Q: How does an antibody grip a helical surface where leucine and phenylalanine side chains lie among charged residues? That is the problem posed by this site on a minor capsid protein.

The target sequence is: MTAINLAGGPQEFAEFKFGKRHRKLYFNDELNMKLADTRLSVGKHLHALDDQKKMTELDDKPVKEQRQFLNKLYKDLRGELSIFFDDQFGEGAGDDLYRLTNKSTERMAAAFFMVVKEYDELREQRDSYIDTYYKSRKATKKK

The starting antibody Fv is: VH: EVTLKESGPALVKPTQTLTLTCTFSGFSEDDFWAELGWIRQPPGKALEWLANIVSKPIKFYNPSLKNRLTISKDTSKNQVVLTMTNMDPVDTATYYCARIKGNTVLVWGQGTMVTVSS VL: DIQMTQSPSSLSASVGDRVTITCLASEDISNRLAWYQQKPGKAPKLLIYAASTLQSGVPSRFSGSGSGTDYTLTISSLQPEDFATYYCQQYLTNDITFGGGTKVEIK

This is the structural model for those sequences.
Amino acid sequence: MTAINLAGGPQEFAEFKFGKRHRKLYFNDELNMKLADTRLSVGKHLHALDDQKKMTELDDKPVKEQRQFLNKLYKDLRGELSIFFDDQFGEGAGDDLYRLTNKSTERMAAAFFMVVKEYDELREQRDSYIDTYYKSRKATKKK
Amino acid sequence: EVTLKESGPALVKPTQTLTLTCTFSGFSEDDFWAELGWIRQPPGKALEWLANIVSKPIKFYNPSLKNRLTISKDTSKNQVVLTMTNMDPVDTATYYCARIKGNTVLVWGQGTMVTVSS
Amino acid sequence: DIQMTQSPSSLSASVGDRVTITCLASEDISNRLAWYQQKPGKAPKLLIYAASTLQSGVPSRFSGSGSGTDYTLTISSLQPEDFATYYCQQYLTNDITFGGGTKVEIK
Repeated sequence: MTAINLAGGPQEFAEFKFGKRHRKLYFNDELNMKLADTRLSVGKHLHALDDQKKMTELDDKPVKEQRQFLNKLYKDLRGELSIFFDDQFGEGAGDDLYRLTNKSTERMAAAFFMVVKEYDELREQRDSYIDTYYKSRKATKKK
Repeated sequence: EVTLKESGPALVKPTQTLTLTCTFSGFSEDDFWAELGWIRQPPGKALEWLANIVSKPIKFYNPSLKNRLTISKDTSKNQVVLTMTNMDPVDTATYYCARIKGNTVLVWGQGTMVTVSS
Repeated sequence: DIQMTQSPSSLSASVGDRVTITCLASEDISNRLAWYQQKPGKAPKLLIYAASTLQSGVPSRFSGSGSGTDYTLTISSLQPEDFATYYCQQYLTNDITFGGGTKVEIK
């Protein structure tokens, strides 16, 4: 008979790098909460950019107001992303990533999504592993 | 239940621009973060990935087709739109809308056949 | 650009046969590999992701194995509904690529 390893399963970390920065991020409860918080705050800014009704209403305003609104939206988005990258990769990491992407807030957002995708992949592998060994717990599997 | 429905022209002439629309619904999470994409399949041939989108600033394109593709999302209409310029007979294929999760295709639309000919 | 090579391109088999399909990546893809089943006139269906993890609702006769560059899909006892074309897909990078497909036909 083989003992069941209750701590078994896929590795729950990934390595990320940009410029001179290199970090191993462990996908534990702490990082999960920080990812969730960042997804919510960044998501609000992305939602505003994709709201075609709001963008149409903006088109009716003077060009200076349109530019000011979009500049603020992108600045706020960059700020939220920088909070995450500074926290996870060290002070100044957000500014470094902005510079390394040729000052592209969009590329910073894509970089954050790459971390989210890696987290989601590892989480789904864990859920499948748990389901295989603890089949009475269907509530743990995302519908 | 996730649903994806493609719409667009069945026939396009060479050099014209193809516009395909995918209407989506039924996501169990924040629809705004849902990743959607397009994949095509020429008759009797392999699958080819075209583009993915999460939001206006978060898009990914097949590098070999990047100059011909534009993907956009309108959350007020629950739609993703793919535009492909300078169509050629070799672009004749079934075009699928896709629900992407972790860069795998979790849900496929039924597909729409696009024929490019004179 | 990661190239995926599937073999064989087609095979003939009988109900009850054990079938294996291989997928070779041009570089190490760290188990970022999925398998899809496509029946004629239908959209593909996800079978396996992360090289060996069965998608919910997929029969246990399907299994995936392999690592690095070499991956295998196995059907332990072929059923009438399993005659289809199978595709592998790498997702190590955002530049998603698929294998050429393996058509499984009735002998």

A: It has to cover nonpolar surface without stranding charges away from water or a partner. All structures and outcomes here are computed predictions, untested by experiment. H: and L: mark the antibody's heavy and light chains, target residues have no prefix, and numbering runs sequentially along each chain. Each variant is compared with its parent, the best design so far.

Q: What does H:W33->F/H:E35->W do in CDR-H1?

A: The modelled interface improves, and this variant becomes the parent. H:W33 hydrogen-bonds to the R39 backbone and lies against R39, V42, G43, L46, F112 and F113. Phenylalanine gives up R39 and G43, keeps the rest and adds V116. H:W35 still touches F113 but lacks the glutamate's salt bridge to K117. Elsewhere, framework hydrogen bonds to Q52 appear, while polar links to K117, E121 and E124 go. A better nonpolar fit may outweigh those losses, though neither substitution can be credited alone.

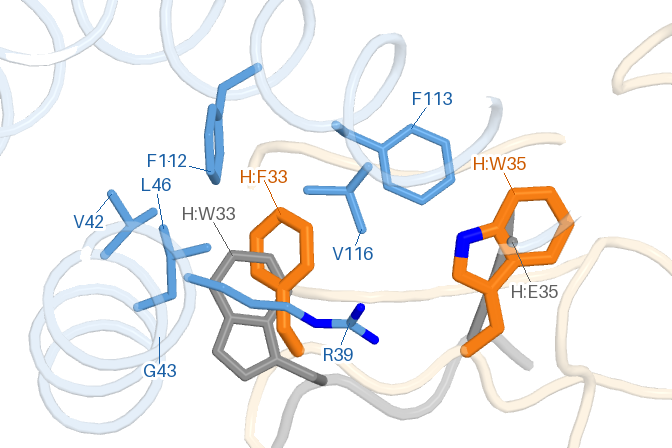
H:W33->F/H:E35->W, with old side chains in gray, new ones in orange, and target residues including R39, L46, F112 and F113 in blue. Dashes in these pictures mark polar contacts in a single prediction; the description keeps to bonds found in a majority of the models.

Q: And H:S55->T/H:G102->T/L:Y91->R?

A: Predicted binding is much weaker. In the parent, H:S55 rests on L46, H:G102 grazes D120, E121 and E124, and L:Y91 just reaches E121. The variant has no reliable placement on the target, so its contacts cannot explain the loss.

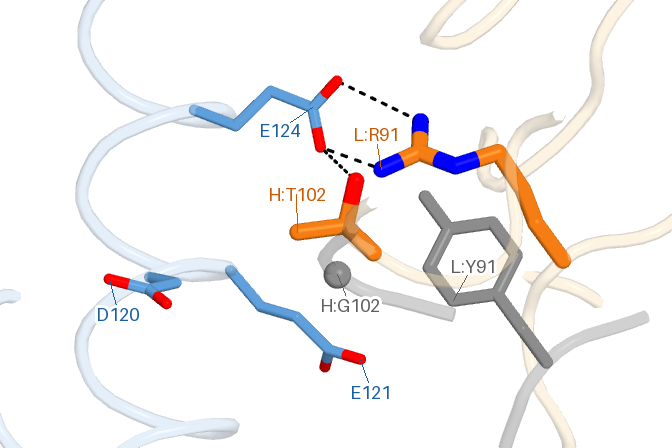
H:G102->T/L:Y91->R, shown with target residues D120, E121 and E124.

Q: How does H:F32->Y/H:K101->Y fare?

A: It comes out behind in the prediction. H:Y32 keeps the phenylalanine's contacts with G43 and H47 but loses K44. In CDR-H3, H:K101 only brushes E124, whereas tyrosine lies against D120 and E124 and hydrogen-bonds to R123. Removing a positive charge beside these acidic residues may cost more than the added contacts return.

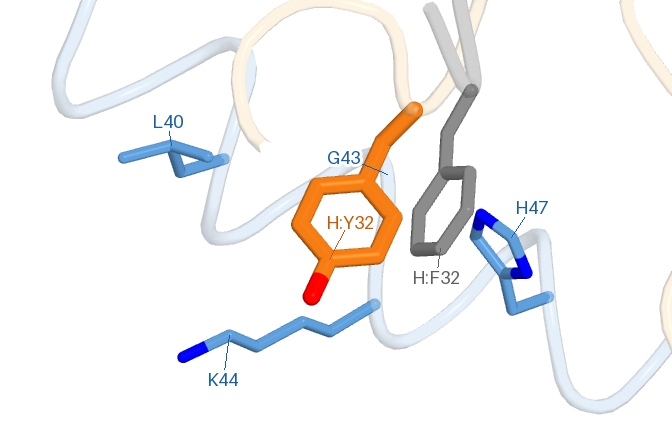
H:F32->Y beside target residues L40, G43, K44 and H47.

Q: What about H:F32->Y/H:K56->F/H:P57->L?

A: The modelled interface deteriorates sharply. H:Y32 touches G43, K44 and H47, just as phenylalanine does. In CDR-H2, H:F56 keeps the backbone hydrogen bond to D50 and adds L49, while H:L57 extends the proline's contacts with L46 and E106 to L49 and Y74. These look like gains, so the contacts do not account for the result.

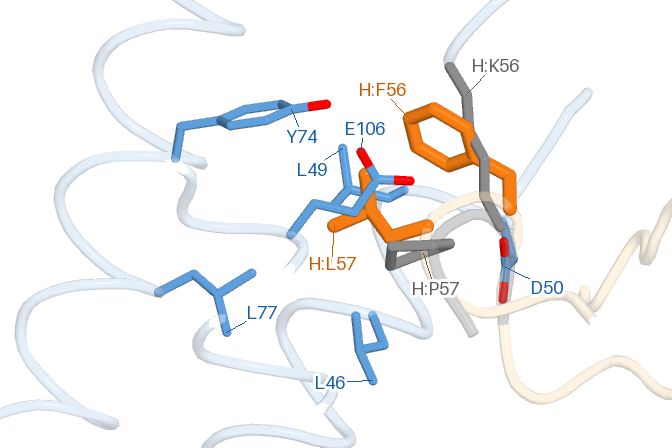
H:K56->F/H:P57->L with target residues L46, L49, D50, Y74 and E106.

Q: What happens with H:K56->F/H:P57->L/L:Y91->R?

A: Predicted binding is stronger, and all three substitutions carry forward. H:F56 again adds L49 while holding D50, and H:L57 again reaches L49 and Y74. In CDR-L3, arginine replaces the tyrosine's glancing contact at E121 with a backbone hydrogen bond to K117. H:N103 also bonds to K117, although H:F33 loses F112 and V116, and H:F60 shifts from F113 to A110.

Nonpolar side chains plausibly suit the surface around L49. Yet the same CDR-H2 pair and L:Y91->R each appear in a variant that falls far behind, so their value seems to depend on what accompanies them.

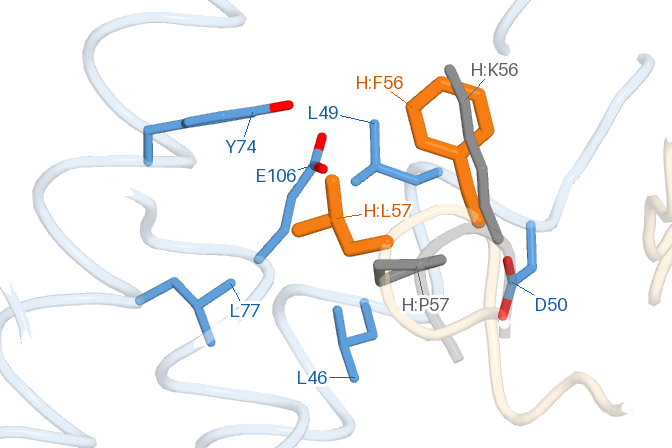
H:K56->F/H:P57->L among target residues L46, L49, D50, Y74, L77 and E106.

Q: From that parent, what does H:S55->T/H:K101->Y/H:G102->T give?

A: It falls far behind in the prediction. The parent has H:S55 against L46, H:K101 against D120, and H:G102 skimming K117, D120 and E121. No dependable binding arrangement emerges for the variant. Branched threonines might crowd these spots or distort the loops, but that is conjecture.

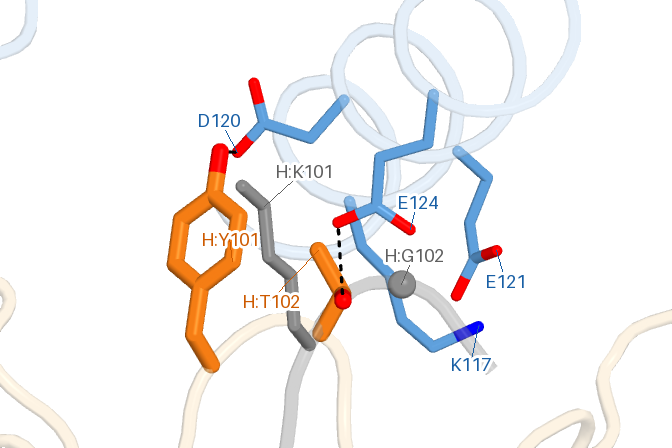
H:K101->Y/H:G102->T, shown with target residues K117, D120, E121 and E124.

Q: And H:F56->I/H:G102->R?

A: Predicted binding is far weaker. The substitutions remove the ring that covers L49 and the glycine near K117, D120 and E121. Arginine might seem a natural partner for those acids, but glycine permits backbone shapes that other residues resist. The variant's position is too uncertain to show which change matters.

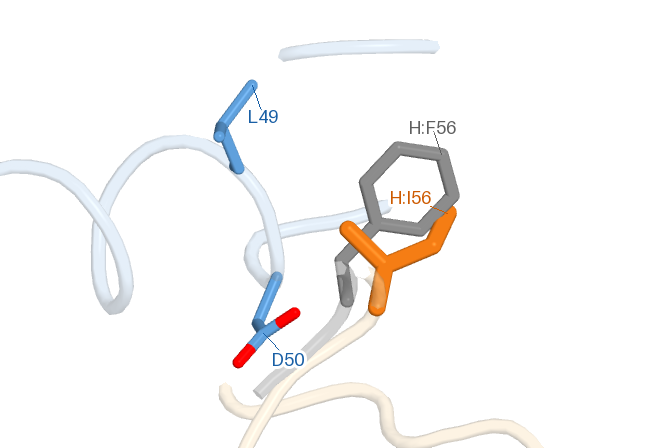
H:F56->I with target residues L49 and D50.

Q: What of H:S55->T/H:K101->Y, with the glycine left alone?

A: This also comes out far behind in the prediction, with no trustworthy placement to show what becomes of the L46 and D120 contacts. The pair is therefore damaging even without H:G102->T. Every variant containing H:S55->T loses a reliable placement, which suggests little room beside L46, although that substitution never appears alone.

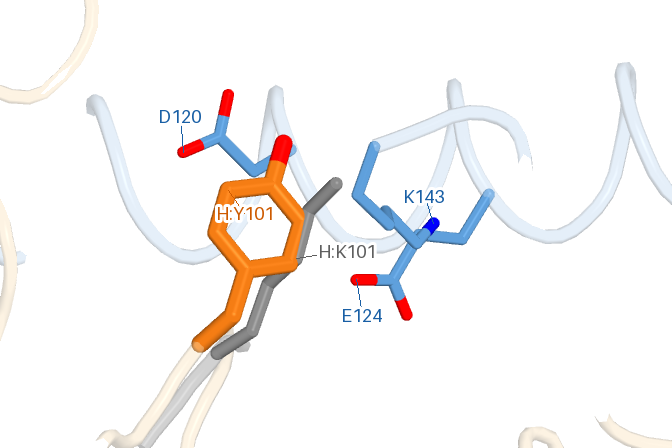
H:K101->Y with target residues D120, E124 and K143.

Q: How does H:F56->Y/L:Y49->V compare?

A: The modelled interface deteriorates greatly. H:Y56 retains the backbone bond to D50 but leaves L49. The framework residue L:Y49 lies against E124 and hydrogen-bonds to its backbone, whereas the shorter valine, with no hydroxyl, only grazes E124 and S128. H:N103 also loses its bonds to K117 and E121. Lost packing and lost hydrogen bonds could both contribute.

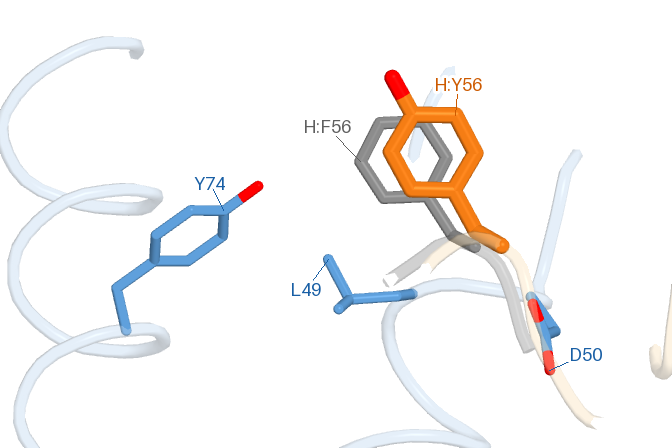
H:F56->Y beside target residues L49, D50 and Y74.

Q: What follows from H:F33->W/H:G102->Y/H:T104->N?

A: Much weaker predicted binding. The restored tryptophan spreads beyond G43 and F113 to R39, V42, L46 and F112. Where glycine and threonine make only faint contact, H:Y102 covers D120, E121 and E124 and bonds to the D120 backbone, and H:N104 bonds to E121. However, H:N103 loses its hold on K117 and E121, and L:R91 sits near the like charge of K117. The new contacts may come at the expense of a better CDR-H3 arrangement.

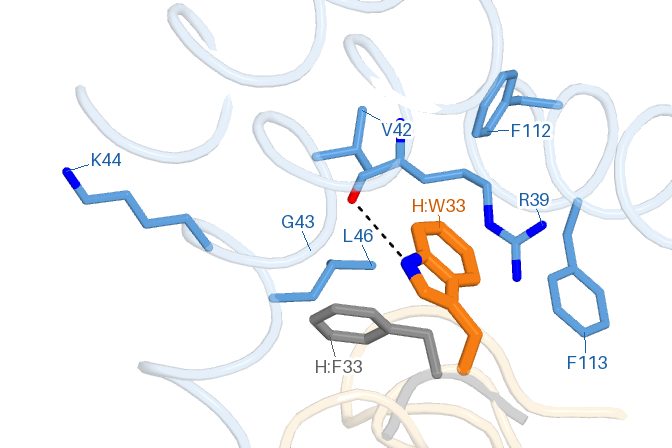
H:F33->W among target residues R39, V42, G43, L46, F112 and F113.

Q: And H:K101->Y/H:G102->Q/H:N103->R?

A: The prediction puts it far behind. It replaces the lysine on D120, the adjacent glycine, and the asparagine that hydrogen-bonds to K117 and E121. Arginine near K117 could be repelled, but the complex is too uncertain for any new contacts to be read.

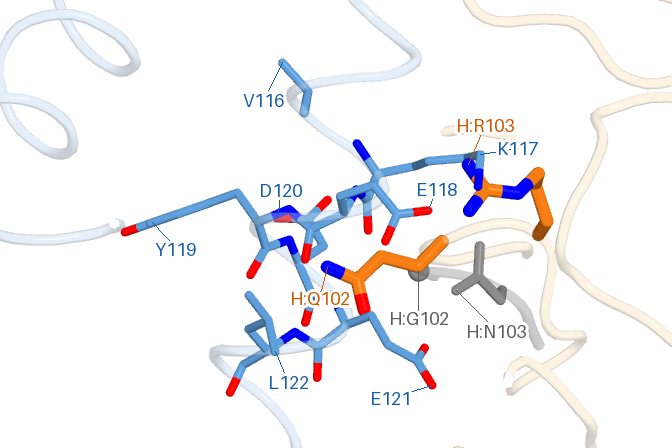
H:G102->Q/H:N103->R, with the variant laid onto the parent's pose, beside target residues V116 through L122.

Q: What does H:E29->K/H:F32->Y/H:W35->E do?

A: The modelled interface improves, making this the new parent. Neither glutamate nor lysine at H:29 has a steady target contact. H:Y32 touches G43, K44 and H47, where the parent's phenylalanine meets only H47. H:E35 touches F113 as tryptophan does, without recovering its original salt bridge. H:F33 gains R39, V42 and F112, while the backbone bonds of L:R91 and L:L92 to K117 go. CDR-H1 may sit better as a whole, but no single substitution is isolated, and H:F32->Y also occurs in variants that fall behind.

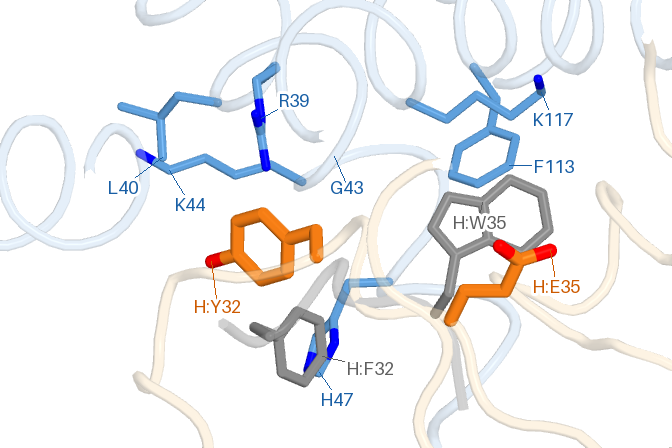
H:F32->Y/H:W35->E with target residues G43, K44, H47, F113 and K117.

Q: How about H:I58->L/H:F60->W/L:R91->K?

A: Predicted binding is weaker. H:L58 meets A109, A110 and F113 as isoleucine does, while H:W60 keeps F113 but loses A110. L:K91 remains near the positive charge of K117 without the arginine's packing against it. Framework contacts from H:D74 and H:T75 to Q52, H47 and D50 are also lost, so even these conservative changes may shift how the antibody sits.

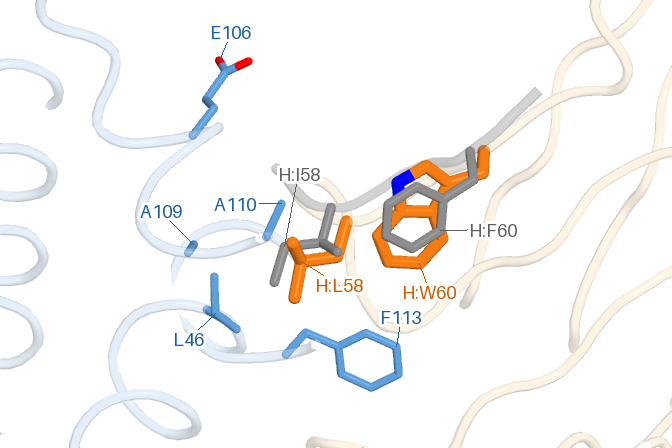
H:I58->L/H:F60->W near target residues A109, A110 and F113.

Q: And H:Y32->F/H:V54->A/L:S56->A?

A: The modelled interface deteriorates. H:F32 keeps G43 and K44 but trades H47 for L40. H:A54 still touches F113 with a smaller side chain, and L:A56 brushes S128 and T132 where serine has no steady contact. Meanwhile H:S55 loses L46, H:F56 loses its bond to D50, and H:L57 loses L49. The valine may help brace CDR-H2, although the other substitutions could share responsibility.

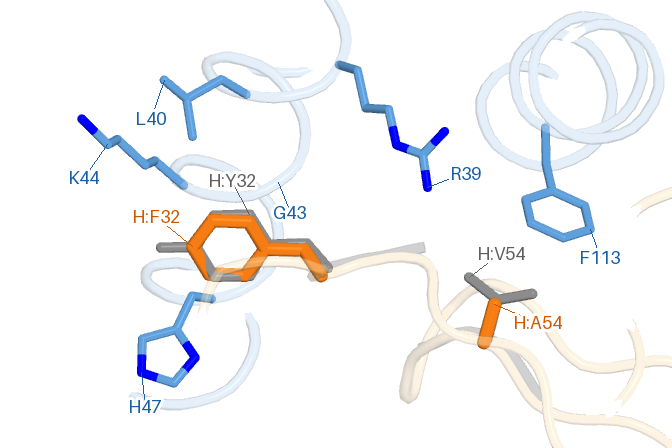
H:Y32->F/H:V54->A with target residues L40, G43, K44, H47 and F113.

Q: Which design is best overall?

A: The one carrying H:E29->K/H:F32->Y/H:W33->F/H:K56->F/H:P57->L/L:Y91->R, with H:E35 back as it began. It comes out far ahead of the start in the prediction, and its interface is modelled with confidence.

Its sequence is: VH: EVTLKESGPALVKPTQTLTLTCTFSGFSKDDYFAELGWIRQPPGKALEWLANIVSFLIKFYNPSLKNRLTISKDTSKNQVVLTMTNMDPVDTATYYCARIKGNTVLVWGQGTMVTVSS VL: DIQMTQSPSSLSASVGDRVTITCLASEDISNRLAWYQQKPGKAPKLLIYAASTLQSGVPSRFSGSGSGTDYTLTISSLQPEDFATYYCQQRLTNDITFGGGTKVEIK

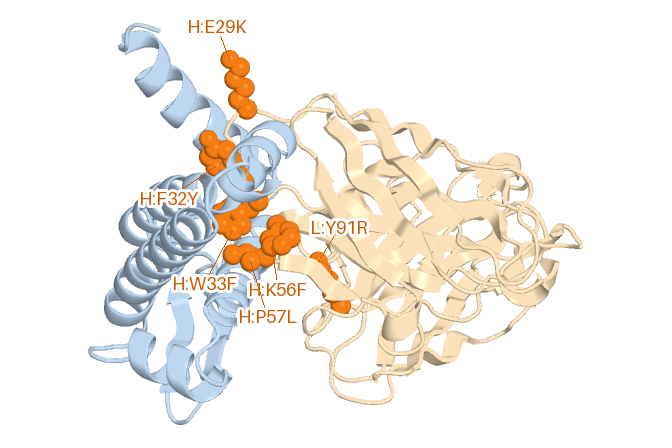
The whole final complex, with the target in pale blue, the antibody in pale orange, and side chains that differ from the start as orange spheres.

Q: So what does this target want from a binder?

A: The predictions favor a nonpolar center with polar edges, though the evidence comes from combined substitutions. Aromatic H:Y32 and H:F33 cover the helix from R39 to H47. Hydrophobic H:F56 and H:L57 cover L49 and its surroundings, while H:V54, H:I58 and H:F60 gather around F113. At the edges, the amide of H:N103 bonds to K117 and E118, L:R32 pairs with E118, and H:D30 pairs with K138. L:R91 lies against K117 despite their like charges, and framework H:D74 and H:T75 bond to the target's backbone.

The predictions disfavor combinations that enlarge H:S55, replace H:G102, exchange H:K101 for tyrosine, or shrink H:V54 or L:Y49. They also argue against adding contacts at the expense of the hydrogen bonds from H:N103 or the packing around L49.